Nanobody replacements against a DUF2958 domain-containing protein

A phenylalanine on a short loop, just ahead of a strand bearing two tryptophans, was the landmark of this site on a DUF2958 domain-containing protein from Coriobacteriia. An alanine-rich helix and further loops lay around it.

Target sequence: MPSGPMDEGSEEMQKLVTKAIEGKAPALYETDIEGRDPFEAVAVAHYFSVFNGWDWYMTEYDPASRMAYGFVNGLEGEFGYFSIAEFEQANKAAGFELIERDAYWRPRRLSDIDRIG

Starting nanobody: QVQLQESGGGLVQAGGSLRLSCAASGNTDSIELMGWYRQAPGKERELVASIARSGYIIYADSVKGRFTISRDNAKNTVYLQMNSLKPEDTAVYYCAALGDWGEIFRGGRLADGFYWGQGTQVTVSS

This is the structural model for those sequences.
């Protein structure tokens, strides 16, 4: 999906969670394995904003609540929850894709992401 | 709490120019984006231009090459230079600011971070 301003009808904005992502994403808490480095979790999706330089790496997702968990690389890097519904609301309010899904993302471990570190 | 005050609207002949200003006051350190939206009678509000604190800019396709957005961070003011105005540019122009929007990832709601001015009328006559 192209990024940038959209005409009227914000329903045409990029889907932030595709069926492929839903099929790949572990449920909430599934990557919390005792004794394992949390950076070994696989980021199944990547979201970003060119407006503030933040990145969100999804390692878990719950389709019912639309909550994600993963690594957020903002002012500081930290693990946390983020709401896909809130991303969608932000894009609708802005009238453009303030937060974008990285359409070329291939799943990889957090430890393999150069920007994290 | 952020307040936005627009100025610079008015009546202008087609082909003319106007410069809009929007001054932000209050908790301006939290503002990450500022921009301009417009709403013509009977139409939905649409993006015109937006500028991030970093200087990253987006324009609507309908205004590219004619409008220029700029920002004076020291004055917390955003400007919209509108050249080559057309009758279809007639609308109420609203300044908008988005503050503290990274906070939604710490449990905040982004919708609460949008602030809007009261609008300034731009009328382009043929």
């Amino acid at each position: 999906m192209p990024s940038g301003p959209m005409d009227e009808g914000s329903e045409e904005m990029q889907k932030l969670v595709t069926k492929a992502i839903e099929g790949k994403a572990p449920a909430l808490y599934e990557t919390d394995i005792e004794g394992r480095d949390p950076f070994e979790a696989v980021a199944v999706a990547h979201y970003f904003s060119v407006f503030n330089g933040w990145d969100w790496y999804m390692t878990e997702y719950d389709p019912a609540s639309r909550m994600a968990y993963g690594f957020v690389n903002g002012l500081e890097g930290e693990f946390g929850y983020f709401s896909i519904a809130e991303f969608e609301q932000a894009n609708k309010a802005a009238g453009f894709e303030l937060i974008e899904r990285d359409a070329y993302w291939r799943p990889r471990r957090l430890s393999d992401i150069d920007r994290i570190g | 709490q952020v307040q936005l005050q627009e100025s610079g609207g008015g009546l202008v002949q087609a082909g003319g120019s106007l410069r809009l200003s929007c001054a932000a006051s209050g908790n301006t350190d939290s503002i990450e984006l500022m921009g301009w939206y417009r709403q013509a009678p009977g139409k939905e509000r649409e993006l015109v231009a937006s500028i991030a604190r970093s200087g990253y800019i987006i324009y609507a396709d309908s205004v590219k090459g004619r409008f220029t957005i700029s920002r004076d961070n020291a004055k917390n003011t955003v400007y919209l230079q509108m050249n080559s105005l057309k009758p279809e540019d007639t609308a109420v122009y609203y300044c908008a600011a988005l503050g503290d929007w990274g906070e939604i990832f710490r449990g905040g709601r982004l919708a609460d971070g949008f602030y809007w001015g009261q609008g300034t009328q731009v009328t382009v006559s043929s």

All structures were predicted, and every change in binding was a model's assessment of them rather than a measurement. Numbering ran sequentially along each chain, not by an antibody scheme. Each mutant was made from the template, the best nanobody so far, and every replacement was on the nanobody.

The first mutant was L33→Q/I58→V. L33 in CDR1 had rested on target F51, and I58 in CDR2 on target F51 and F96. The pair scored above the starting design and became the template. Q33 reached both target rings, while V58 kept only F96. The two may have shared this aromatic patch more comfortably, but neither was tested alone.

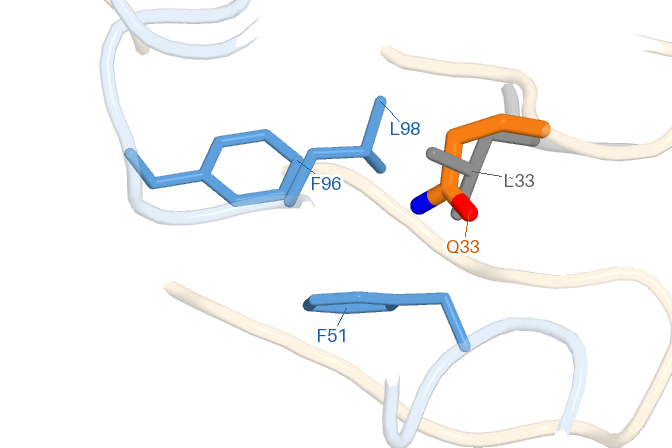
L33→Q beside target F51, F96 and L98, with the old side chain gray, the new one orange and target residues blue. Each close-up shows one of several predicted models, with close polar atoms joined by dashes; the text goes by what most predictions agree on, which may be fewer bonds.

In CDR2, S50→I/Y56→L replaced a serine lying against target F96 and a tyrosine covering target V50 and F51. The modelled interface deteriorated sharply. Both new side chains kept those partners, but binder A52 lost its contact with target F51. Crowding by the branched isoleucine or loss of the flat tyrosine ring could have been responsible.

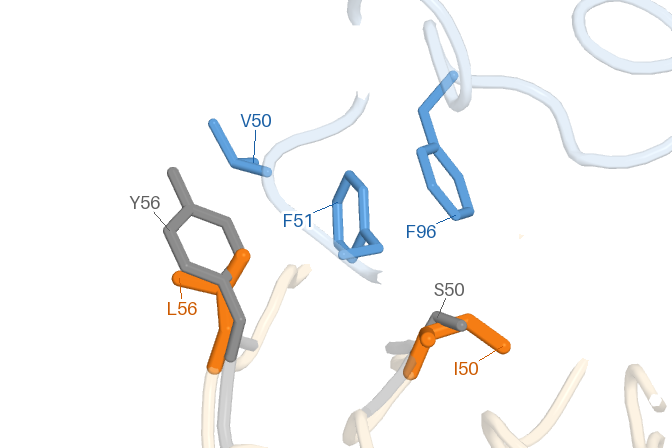
Y56→L and S50→I with target V50, F51 and F96.

V58→Y put an aromatic ring where valine had touched target F96. This mutant was a far poorer predicted binder and could not be placed reliably on the target. Since isoleucine and valine had both fitted, tyrosine was probably too large.

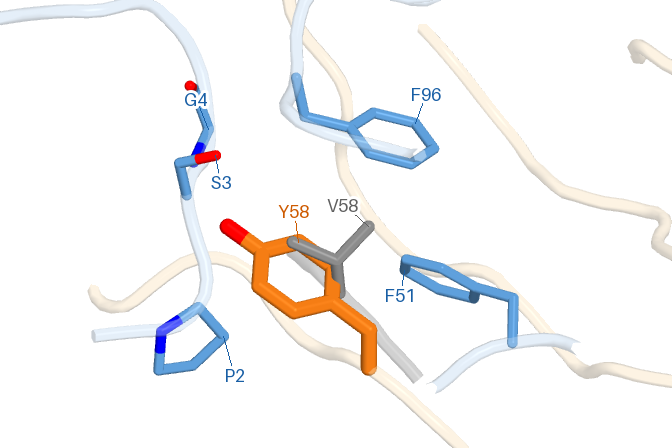
V58→Y with target F51, F96 and the stretch from P2 to G4.

F105→L changed a CDR3 residue that had sat against target W56, F87 and I99. It was expected to enhance affinity greatly and was carried forward. The leucine kept target F87 and exchanged the other partners for E86 and A90, both on the helix. A smaller, still hydrophobic side chain probably let this part of CDR3 settle along the helix.

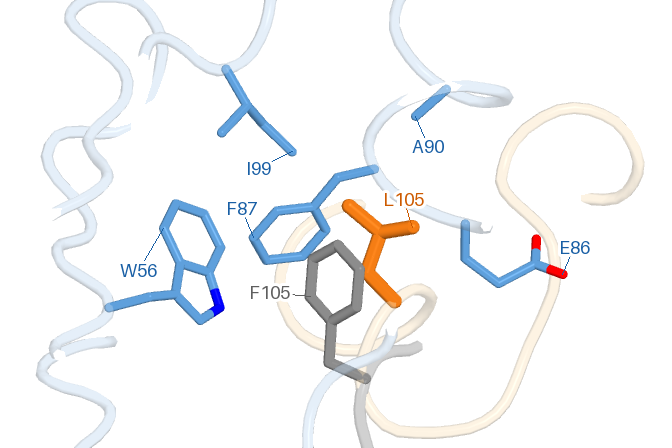
F105→L among target W56, E86, F87, A90 and I99.

S54→N/G107→T paired a CDR2 serine that grazed target V50 and F51 with a CDR3 glycine that had no lasting partner. The mutant scored about level with the template and was not kept. N54 formed hydrogen bonds to the backbone of target V50 and F51, while T107 found no regular contact. The new bonds may only have repaid the cost of displacing water.

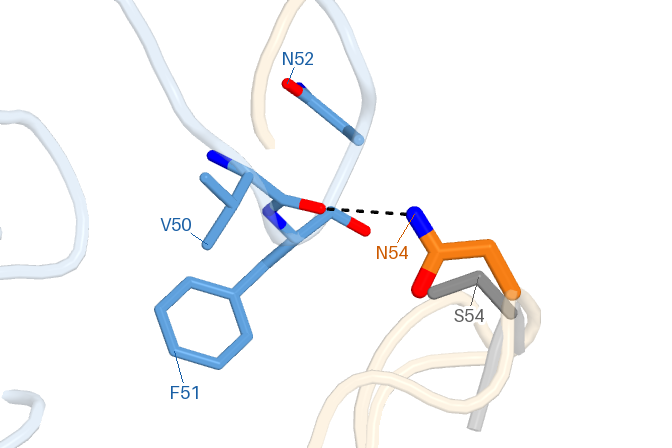
S54→N beside target V50, F51 and N52.

In S54→N/R109→L, the same serine was replaced along with a CDR3 arginine that leaned on target E86. Predicted binding hardly moved, and the template stood. N54 made the same hydrogen bonds, and L109 bonded to target E86 through its own backbone, which suggested that the arginine's charge was dispensable.

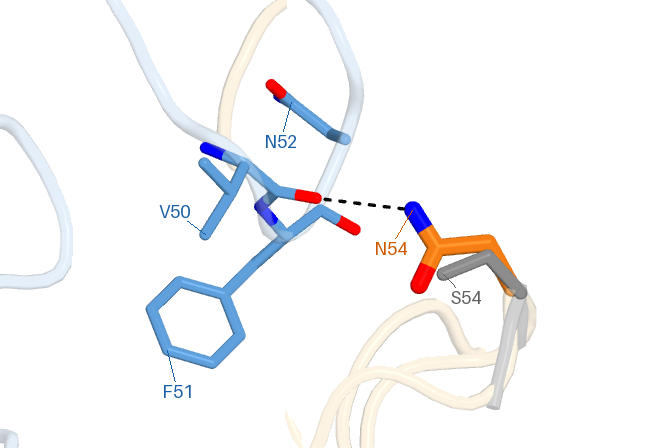
S54→N and the target loop from V50 to N52.

R106→W removed a CDR3 arginine that lay against target W54 and formed a salt bridge with target E78. The mutant scored below the template. Tryptophan touched target W54, V72, E78 and G80, and binder E103 gained a contact with target L75, but the salt bridge was gone. A bulky, rigid ring may have suited this partly charged surface less than a flexible chain did.

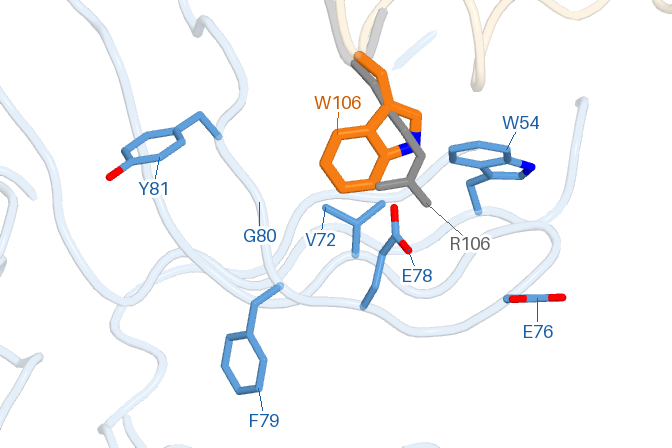
R106→W with target W54, V72, E78, G80 and their neighbours.

S50→Y returned to the serine beside target F96. It was expected to reduce affinity severely, and no dependable bound arrangement emerged. Together with the earlier isoleucine mutant, this suggested that the target ring left room for only a small side chain.

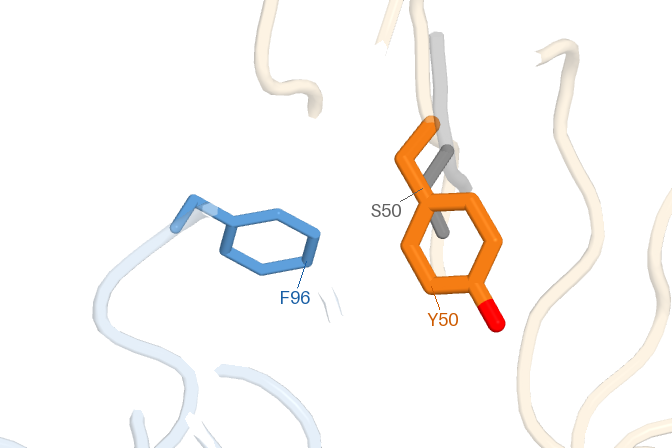
S50→Y next to target F96.

W101→G/L110→W altered two CDR3 residues. W101 had spanned target S49, N52, W56, L98 and I99, and L110 had touched target A90 and L98. The mutant scored far below the template, and its position on the target was uncertain. Glycine probably emptied an anchoring site, although added bulk at binder position 110 could also have interfered.

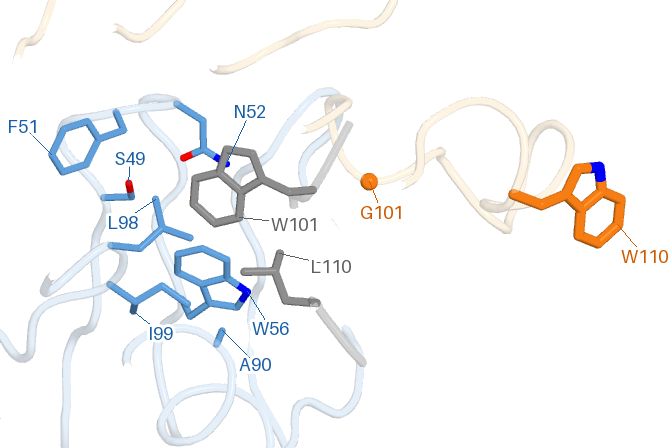
W101→G/L110→W laid onto the template's pose, with target S49, F51, N52, W56, A90, L98 and I99.

R106→M again replaced the arginine that met target W54 and E78. The modelled interface was about as good as before, and arginine stayed. Methionine lay against target V72 and F82, while binder L105 picked up target I99. Hydrophobic contact from a flexible chain apparently made up for the salt bridge, so lost charge alone was unlikely to explain the tryptophan result.

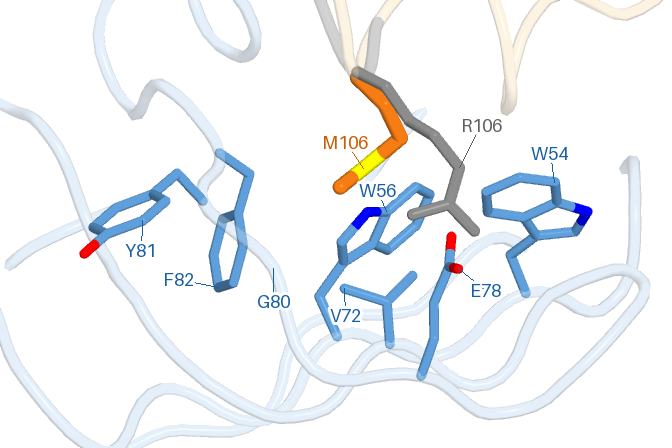
R106→M with target W54, V72, E78, F82 and nearby residues.

G99→I/L110→I changed a CDR3 glycine with no consistent target contact and the leucine on target A90 and L98. The result was a better predicted binder, which became the template. I110 lay against target Q89 and A90, and its backbone hydrogen-bonded to target E86. Binder R106 also gained contact with target V72 and a hydrogen bond to the backbone of target E76. Binder I99 found no steady partner, so any contribution from it was probably through loop shape; the two replacements were not separated.

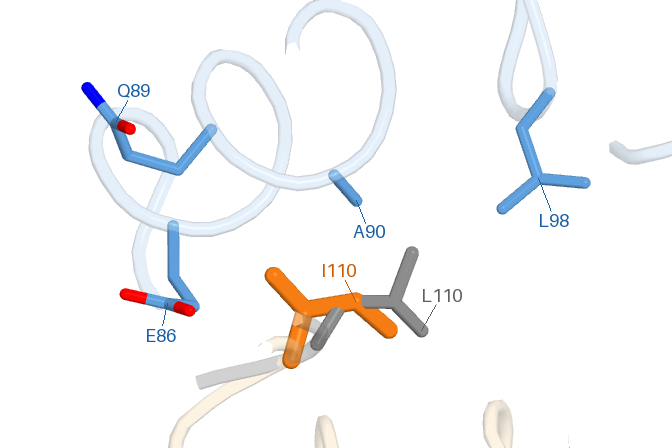
L110→I beside target E86, Q89, A90 and L98.

Also in CDR3, E103→D/G113→A shortened a glutamate resting on target W54 and L75 and added a methyl group to a glycine without a stable partner. Expected affinity was essentially unchanged, and neither was adopted. D103 kept only target W54, and A113 remained unengaged. Binder L98 gained contact with the target's own L98, perhaps offsetting the loss of the bond between binder R106 and target E76.

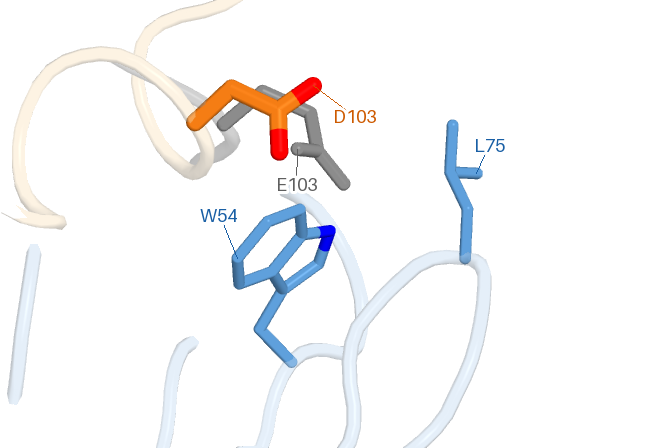
E103→D with target W54 and L75.

S54→N was then made alone, at the serine that brushed target V50 and F51. It scored much the same as the template, which was retained. The hydrogen bonds to the target backbone reappeared, showing that an added polar contact need not raise predicted affinity.

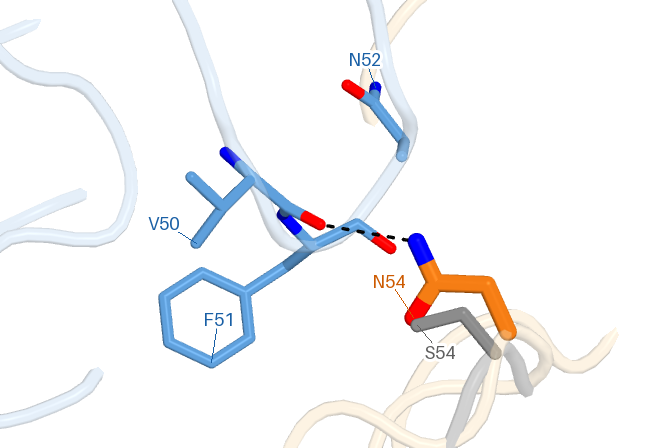
S54→N near target V50, F51 and N52.

S54→N/E103→D combined replacements at that serine and at the glutamate on target W54 and L75. The modelled interface deteriorated greatly. N54 made its usual bonds, but D103 no longer held the target, and binder R106 lost both target V72 and its bond to target E76. A loosened CDR3 was a plausible cause, though the contacts did not explain why two previously tolerated replacements did so badly together.

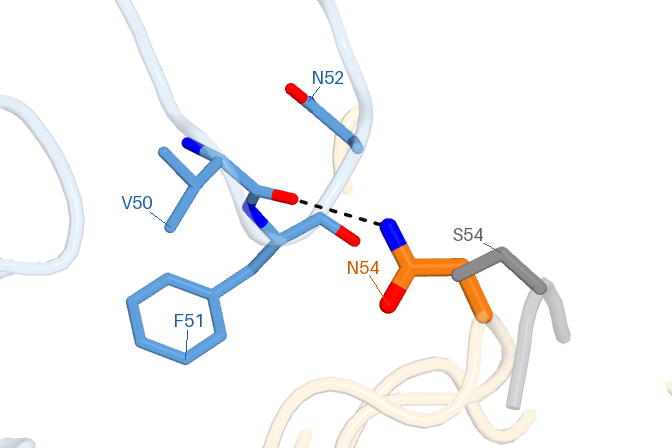
S54→N shown with target V50, F51 and N52.

G102→Y/E103→R replaced a glycine that skimmed target N52 and W54, along with the same glutamate on target W54 and L75. This was a much poorer predicted binder. Y102 only grazed target W54, R103 had no settled partner, and the nanobody shifted. Binder L105 lost target E86 and F87, and binder L47 lost target G95, while binder S54, L98 and I104 gained target F51, L98 and F87, respectively. Added bulk, reversed charge or lost glycine flexibility may have reshaped the loop.

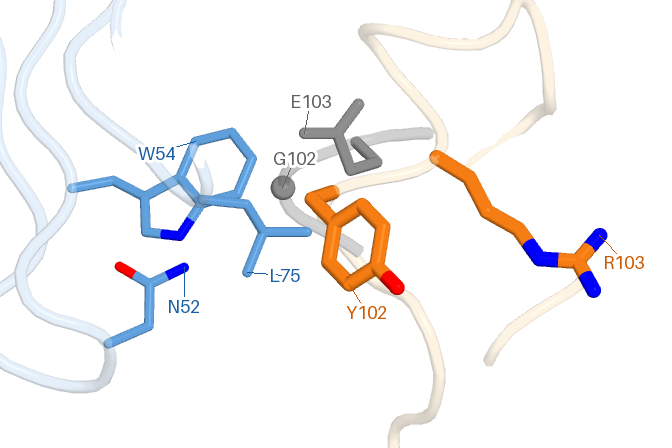
G102→Y/E103→R with target N52, W54 and L75.

The best design overall carried L33→Q/I58→V/G99→I/F105→L/L110→I. It scored far above the starting nanobody, and its interface was predicted with confidence.

Final nanobody: QVQLQESGGGLVQAGGSLRLSCAASGNTDSIEQMGWYRQAPGKERELVASIARSGYIVYADSVKGRFTISRDNAKNTVYLQMNSLKPEDTAVYYCAALIDWGEILRGGRIADGFYWGQGTQVTVSS

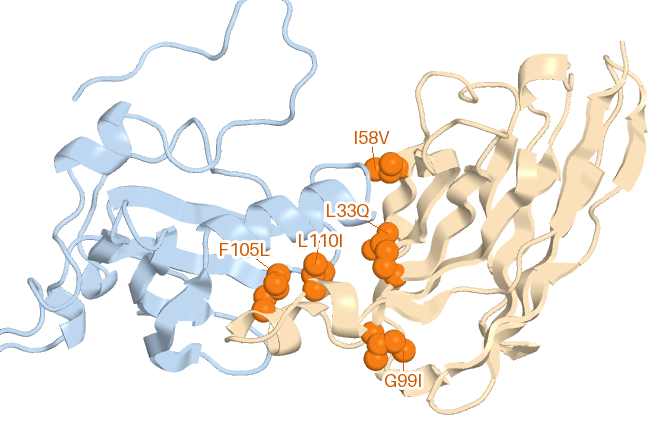
The final complex, with the target pale blue, the binder pale orange and side chains that differ from the start as orange spheres.

The predictions favored a binder that surrounded target F51 and F96 without crowding them. That meant a small serine at binder position 50 and a compact aliphatic residue at 58, supported by binder Q33, L47, A52 and Y56. In CDR3, they favored keeping the broad ring of W101 against target W56, L98 and I99, with leucine rather than phenylalanine at 105 and an aliphatic residue at 110 along the target helix. Binder F114 and framework Y37 held the end of that helix at target A93 and A94. Binder position 106 suited a long, flexible side chain, either arginine or methionine, and glycine followed by glutamate was the safest choice at 102 and 103.

The predictions disfavored aromatic bulk at binder positions 50, 58 and 106, as well as the paired replacements that removed Y56, W101 or G102. Extra hydrogen bonds from binder position 54 brought no expected gain in affinity, and asparagine there was best not combined with aspartate at 103.